# Refining a minibinder against the sulfur carrier protein ThiS

The target is ThiS from Thermodesulfobacteriota, a small sulfur carrier protein of thiamine biosynthesis. The site spans several strands and neighboring loops, where hydrophobic side chains lie among charged ones.

Target sequence: MQIIVNGREEVLEKSTDILAFLQSKKLEPDAVVVELNGLIIEKKRFSETLLNSRDQVEILRFVGGG

Starting minibinder, 82 residues: SKQKAERILNQAVDMAEAGKILTMAPSPMAIMVAKLSEYEGAEVEVVVEAIRGEPDFTDEDKDEVVRTVRLLYLLAEHLANQ

In silico complex, binder last:
């Protein structure tokens, strides 16, 4: 399964929610902004939001969880 | 409100200028800060067009800047409408 993250292809070997994806990249949920297919996804919904093939994800990381 | 979204966007620009956005390399970030400051209050497409027109940057860098600019505008609108 392939997704686009920050303009680059990523290969996911299994079904992955946004929280698990962030953990695999060592990104703290409190320190990021996530856009999935043009929609801002709030932190409280990371664990219930599955990534699908061809999803476009933009992740912005802030110092101090901004 | 549009005014609240502009204030939120300006805060994000201030964070970028202070080096507080960690997912972007320094050179593309400097481009973004310069264009967002120069076109303060403009519609996102005006800023995007200005970035696309830059002669001294690669298409890859411009694409990164454009994606981040669009995300910041979307975020500012999202937060302004909560």
């Amino acid at each position: 399964m392939q997704i686009i993250v920050n303009g680059r292809e990523e290969v996911l070997e299994k079904s992955t929610d946004i929280l698990a994806f962030l953990q695999s990249k060592k990104l703290e949920p409190d320190a990021v902004v996530v856009e999935l297919n043009g929609l801002i996804i709030e932190k409280k919904r990371f664990s219930e939001t599955l990534l699908n093939s061809r999803d476009q994800v933009e992740i912005l990381r802030f110092v101090g969880g901004g | 409100s549009k005014q609240k979204a502009e204030r939120i966007l300006n805060q994000a620009v201030d964070m970028a200028e202070a080096g507080k956005i960690l997912t972007m390399a320094p050179s593309p970030m400097a481009i973004m800060v310069a264009k967002l400051s120069e076109y303060e209050g403009a519609e996102v497409e005006v800023v995007v067009e200005a970035i696309r027109g830059e002669p001294d940057f690669t298409d890859e860098d411009k694409d990164e800047v454009v994606r981040t600019v669009r995300l910041l505008y979307l975020l500012a609108e999202h937060l302004a409408n909560q």

The binder's first helix and the loop after it meet target residues Leu60 to Val63, while its fourth helix crosses the target's Val33, Glu35, Ile40 and Glu58. Each design mutates the running best, initially the starting sequence, and is compared with it. All structures and outcomes here come from computation, not from an assay.

## Design 1

The first mutation is isoleucine 21 to serine, in the binder's loop, where Ile21 rests against the target's Leu60. With this mutation, predicted binding weakens sharply. No reliable bound arrangement emerges, but a small polar side chain is probably a poor partner for leucine. Isoleucine stays.

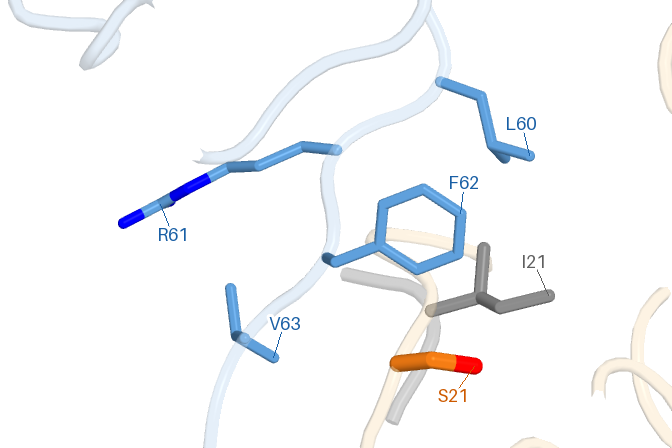
Isoleucine 21 to serine, with the old side chain gray, the new one orange and target residues Leu60 to Val63 blue. Dashes in these pictures mark polar contacts in a single prediction; the text follows the consensus of the predictions, so the two can differ.

## Design 2

This design combines methionine 15 to valine and lysine 20 to valine. Met15, in the first helix, touches the target's Phe62; Lys20, in the loop, lies against the target's Val63 and shares a backbone hydrogen bond with it. The mutations severely compromise predicted affinity, leaving the binder's placement uncertain. Short, branched valine may lack the reach for either contact, though the effects cannot be separated. Neither is kept.

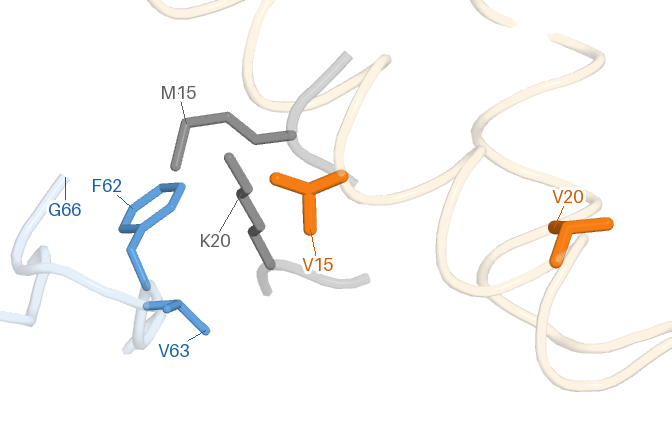
Methionine 15 and lysine 20 to valine, overlaid on the earlier pose near target Phe62, Val63 and Gly66.

## Design 3

Threonine 23 to glycine removes a loop side chain that contacts the target's Leu60 and Arg61 and hydrogen bonds to the latter's backbone. The computed result is much tighter binding. Gly23 only grazes Arg61, so its contacts do not explain the gain. Glycine may relieve crowding or allow a better loop conformation. This design becomes the running best.

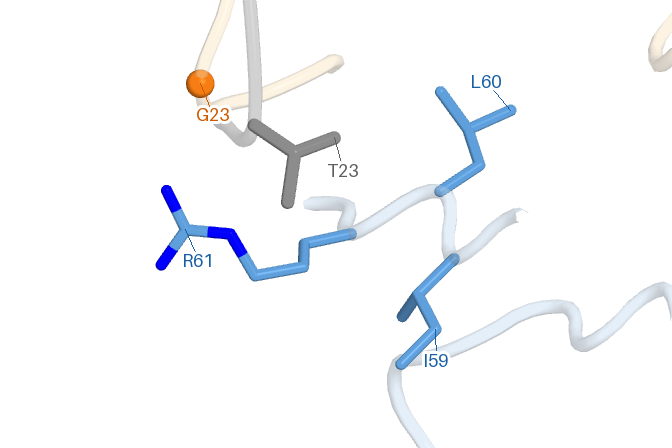
Threonine 23 to glycine, beside target Ile59, Leu60 and Arg61.

## Design 4

Lysine 20 to asparagine alters the loop residue whose backbone bonds to the target's Val63. Predicted affinity after this mutation is greatly reduced, and the complex cannot be modelled with confidence. Asparagine has distinctive backbone preferences and might bend the loop out of alignment. Lysine is retained.

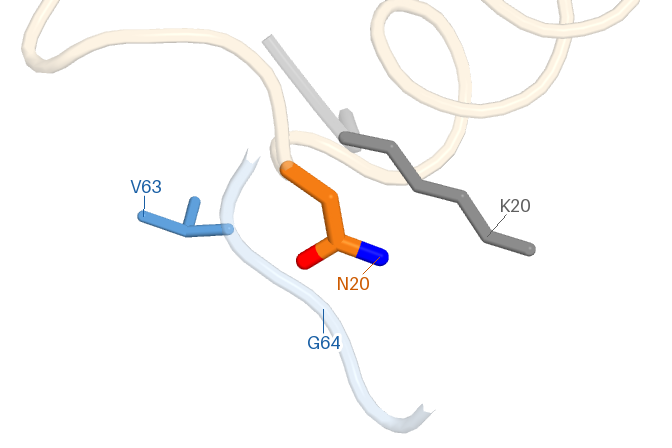
Lysine 20 to asparagine, beside target Val63 and Gly64.

## Design 5

Alanine 12 to leucine enlarges a residue of the first helix that has no consistent target contact. Judged against the running best, the variant's predicted hold on the target is firmer. Leu12 has no consistent contact either, so the benefit may be indirect, perhaps through better packing within the binder. Leu12 is carried forward with Gly23.

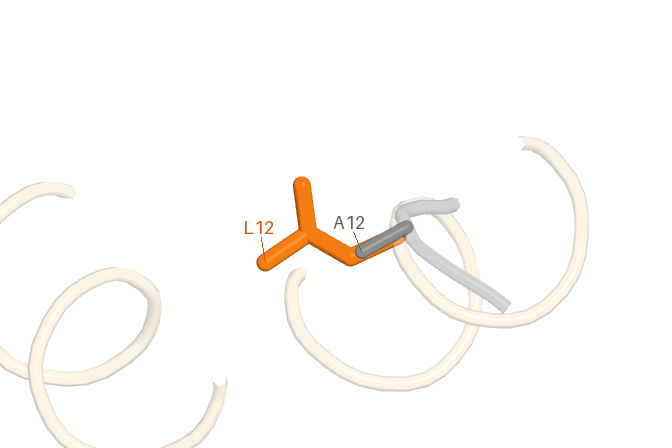
Alanine 12 to leucine, with no target residue close enough to draw.

## Design 6

Glycine 19 to leucine adds a side chain where the loop just brushes the target's Val63. With this mutation, modelled binding weakens greatly.

Leu19 only skims the target's Gly65, and the loop shifts register. The backbone bond to target Val63 passes from binder Lys20 to Ile21, and binder Gly23 gains one to target Arg61. Binder Leu22 replaces Ile21 against target Leu60, while Met15 leaves target Phe62. Glycine probably permits a turn that leucine cannot easily adopt, and it stays.

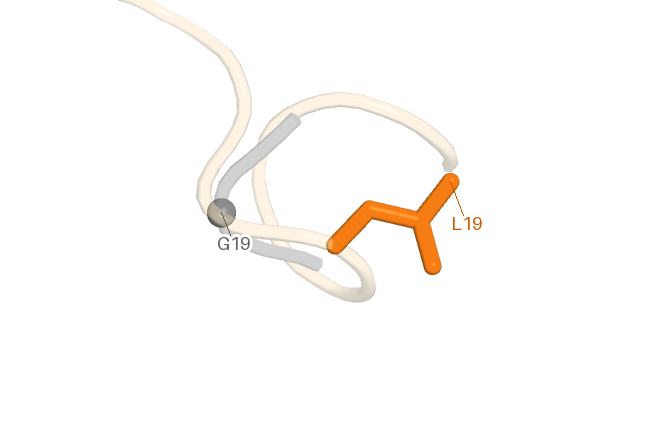
Glycine 19 to leucine, with the old binder overlaid on the new pose and no target residue near enough to draw.

## Design 7

In the fourth helix, histidine 78 to valine replaces a ring that lies on the target's Ile40 and hydrogen bonds to its Glu42. The mutation badly compromises predicted affinity and yields no dependable complex. Valine may be too short to cover Ile40, and its branching is less suited to a helix. Histidine remains.

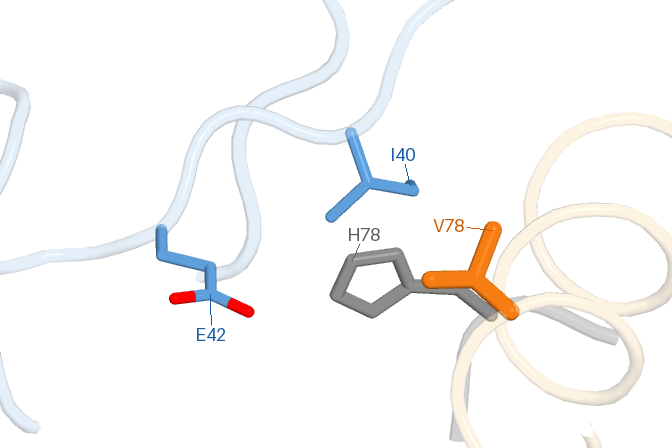
Histidine 78 to valine, overlaid on the earlier pose near target Ile40 and Glu42.

## Design 8

Arginine 67 to lysine preserves a positive charge in the fourth helix. Arg67 forms a salt bridge with the target's Glu58, lies against its Gly7 and hydrogen bonds to its Asn6 backbone. The computation gives far weaker binding, with no trustworthy placement. Charge alone seems insufficient: lysine lacks the broad guanidinium group that can engage several partners at once. The mutation is dropped.

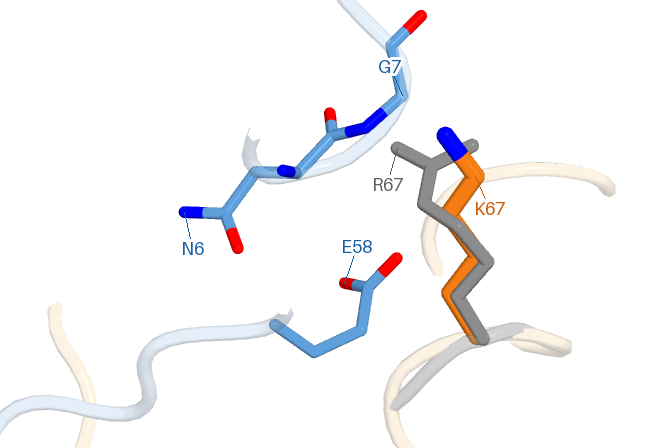
Arginine 67 to lysine, overlaid on the earlier pose near target Asn6, Gly7 and Glu58.

## Design 9

Leucine 71 to alanine trims a side chain of the fourth helix that sits against the target's Glu35 and Leu60. Expected affinity afterward is sharply reduced. The bound arrangement is uncertain, but a lone methyl group would plausibly leave a gap in the middle of the interface. The running best is unchanged.

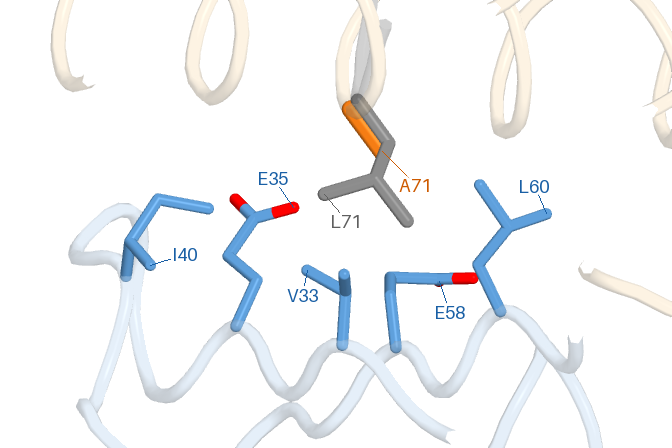
Leucine 71 to alanine, overlaid on the earlier pose near target Glu35, Glu58 and Leu60.

## Design 10

Arginine 67 to glutamine puts a neutral amide at the helix position that engages the target's Asn6, Gly7 and Glu58. Against the running best, this variant's predicted hold is far looser, and no convincing complex forms. Glutamine is shorter and cannot make a salt bridge. Together with the lysine result, this suggests that arginine's charged, flat head is what fits here. Arg67 stays.

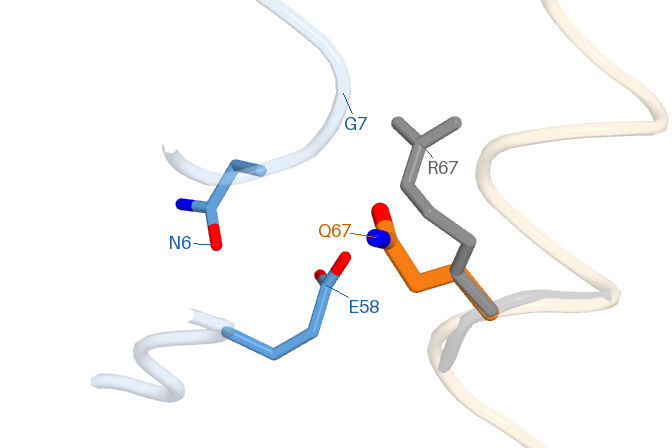
Arginine 67 to glutamine, overlaid on the earlier pose near target Asn6, Gly7 and Glu58.

## Design 11

Leucine 74 to phenylalanine introduces a ring where the fourth helix meets the target's Glu35 and Ile40. With this mutation, predicted binding weakens markedly, and the new contacts cannot be assigned reliably. Both residues are hydrophobic, so the ring's size or shape is the likelier problem. Leucine is kept.

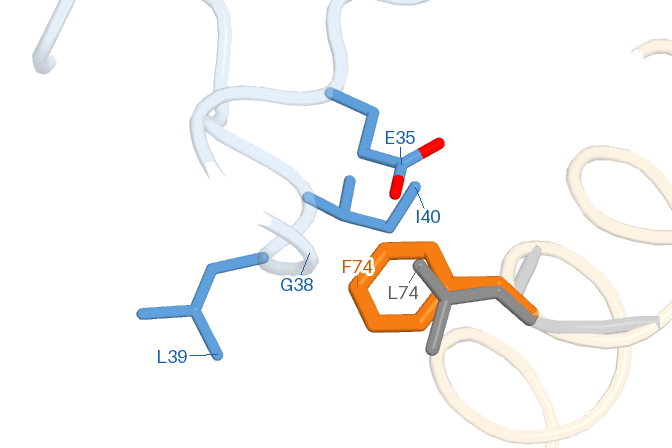
Leucine 74 to phenylalanine, overlaid on the earlier pose near target Glu35, Gly38 and Ile40.

## Design 12

Histidine 78 to tyrosine exchanges rings at the helix position touching the target's Ile40 and Glu42. The mutation essentially spares predicted affinity. Tyr78 still covers Ile40 but lacks the hydrogen bond to Glu42, while binder Leu71 gains contact with target Glu58. Set beside valine, this suggests that a ring reaching Ile40 matters more than the hydrogen bond. The running best keeps histidine.

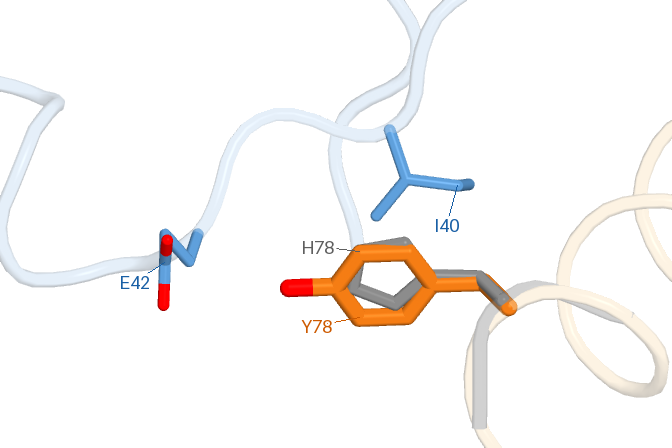
Histidine 78 to tyrosine, beside target Ile40 and Glu42.

## Design 13

Two loop mutations come together: isoleucine 21 to aspartate and leucine 22 to glutamine. Ile21 now touches the target's Leu60 and Phe62; Leu22 lies along its Arg61, Phe62 and Val63 and pairs backbones with Arg61. Computed binding for the pair is far weaker.

Neither new residue keeps a stable target contact, and binder Lys20 loses its bond to Val63, although binder Leu12 and Leu72 reach target Phe62 and Leu60, respectively. Polar groups probably suit this hydrophobic patch poorly, but each mutation's share is unknown. Both are discarded.

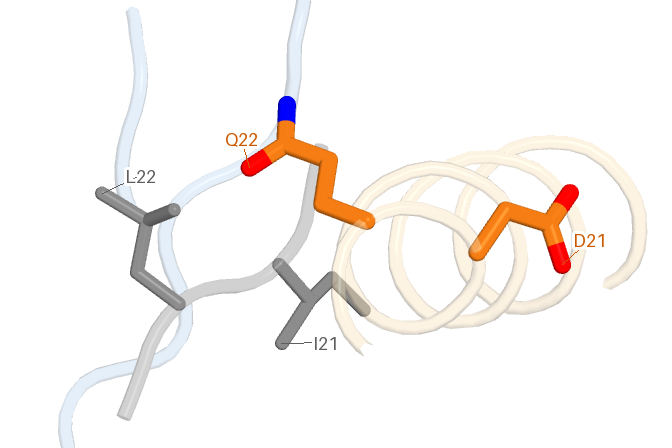
Isoleucine 21 to aspartate and leucine 22 to glutamine, with the old binder overlaid on the new pose and no target residue near enough to draw.

## Design 14

Leucine 22 to aspartate changes only the loop residue lying along the target's Arg61, Phe62 and Val63. Predicted affinity after this mutation is reduced.

Asp22 keeps the backbone bond and contact with Arg61 and adds a salt bridge to it, but releases Phe62 and Val63. Elsewhere, binder Leu12 reaches target Phe62, and binder Glu60 loses a salt bridge with target Arg8. The new charge pair apparently fails to repay these losses, so leucine stays.

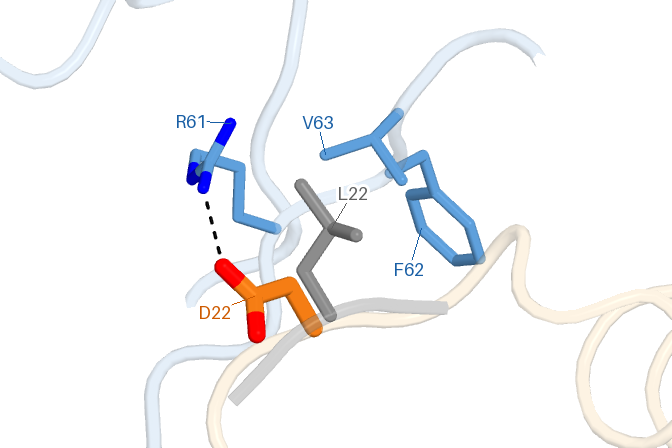
Leucine 22 to aspartate, beside target Arg61, Phe62 and Val63.

## Design 15

Lysine 20 to methionine accompanies glutamate 43 to aspartate. Lys20 pairs backbones with the target's Val63, while Glu43, in another binder loop, has no lasting target contact. Judged against the running best, the modelled hold is neither appreciably firmer nor looser. Met20 preserves the backbone bond and Asp43 stays out of the interface, suggesting that position 20 can do without its charge. Neither mutation is adopted.

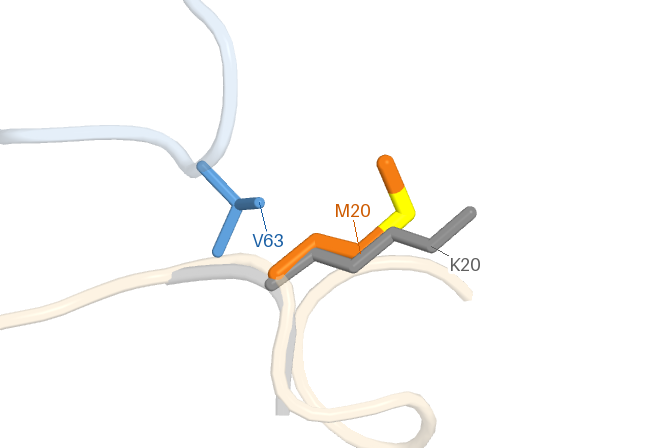
Lysine 20 to methionine, beside target Val63.

## Design 16

This design pairs phenylalanine 57 to leucine with leucine 71 to valine. Phe57, in a binder loop, has no regular target contact; Leu71, in the fourth helix, touches the target's Glu35 and Leu60. With these mutations, predicted binding improves.

Val71 keeps both contacts and adds the target's Glu58, while Leu57 remains outside the interface. Binder Thr68 gains contact with target Leu60 as Ile21 loses it, and binder Leu75 meets target Ile40. Valine may let the helix settle closer while filling space that alanine cannot, but Leu57 could contribute from within the binder. Both enter the running best.

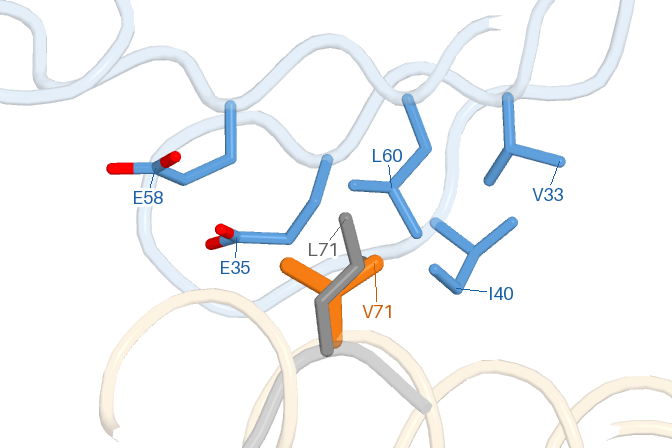
Leucine 71 to valine, among target Val33, Glu35, Ile40, Glu58 and Leu60.

## Design 17

Leucine 72 to glutamine changes a residue of the fourth helix that makes only glancing contact with the target's Leu60. The mutation strongly compromises predicted affinity, leaving no well-defined complex. So slight a contact hardly explains the loss; leucine may instead support the binder's own hydrophobic core. It is retained.

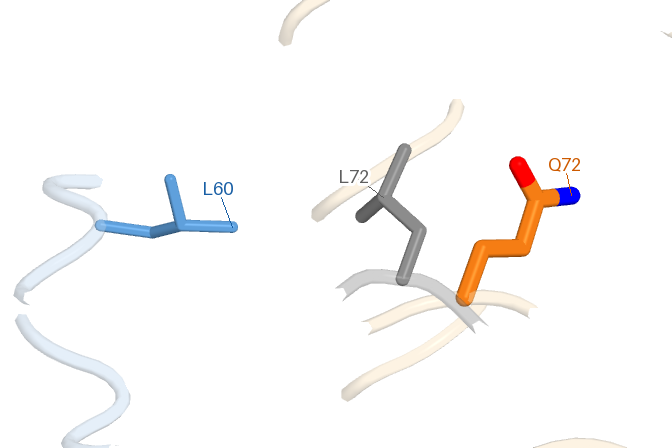
Leucine 72 to glutamine, overlaid on the earlier pose near target Leu60.

## Design 18

Lysine 20 to phenylalanine and valine 71 to tryptophan add rings to the loop and the fourth helix. Lys20 bonds to the target's Val63 backbone, and Val71 touches its Glu35, Glu58 and Leu60. The computed outcome is much weaker binding, without a credible bound arrangement. Tryptophan may overfill a space that accepts leucine or valine, though Phe20 could also disturb the loop. Neither is kept.

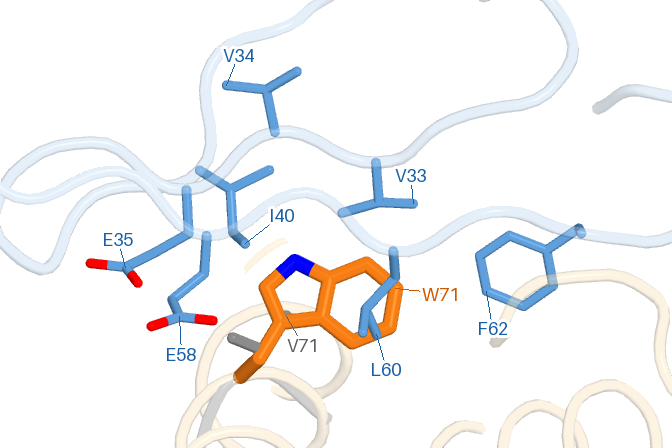
Valine 71 to tryptophan, overlaid on the earlier pose near target Glu35, Glu58 and Leu60.

## What this target wants from a binder

Design 16 is the best overall and is predicted to bind far better than the start, with a confidently modelled interface. It carries alanine 12 to leucine, threonine 23 to glycine, phenylalanine 57 to leucine and leucine 71 to valine.

Final sequence: SKQKAERILNQLVDMAEAGKILGMAPSPMAIMVAKLSEYEGAEVEVVVEAIRGEPDLTDEDKDEVVRTVRVLYLLAEHLANQ

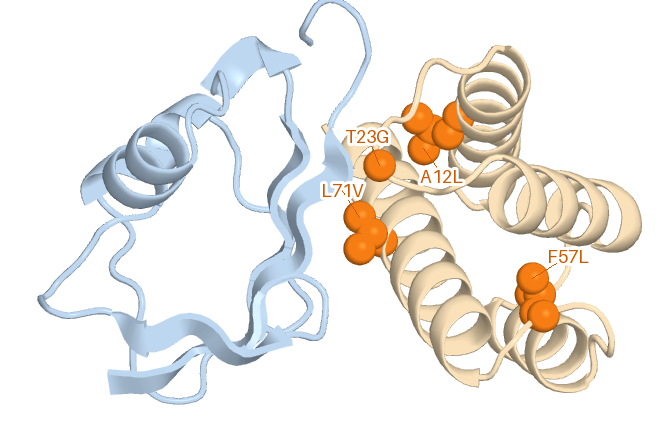
The final complex, with the target pale blue, the binder pale orange and side chains that differ from the start as orange spheres.

The predictions favor a binder loop that pairs its backbone with the target's Arg61 and Val63, through positions 22 and 20, while hydrophobic Met15, Ile21 and Leu22 gather around the target's Phe62. Glycine is preferred at binder positions 19 and 23, and lysine or methionine serves at 20.

Along the fourth helix, they favor Arg67 for the target's Asn6 and Glu58, a medium aliphatic residue at 71 over its Glu35 and Leu60, and Leu74 with histidine or tyrosine at 78 against its Ile40. Binder Thr68 and Leu75 extend this packing, and Gln82 hydrogen bonds to target Glu42. Leucine is also favored at 12 and 72, despite little direct contact.

The predictions discourage polar replacements at binder positions 21, 22 and 72, leucine at 19, asparagine at 20, and lysine or glutamine at 67. Size appears to matter as well: alanine at 71 and valine at 78 seem too small, while phenylalanine at 74, and possibly tryptophan at 71, seem too bulky.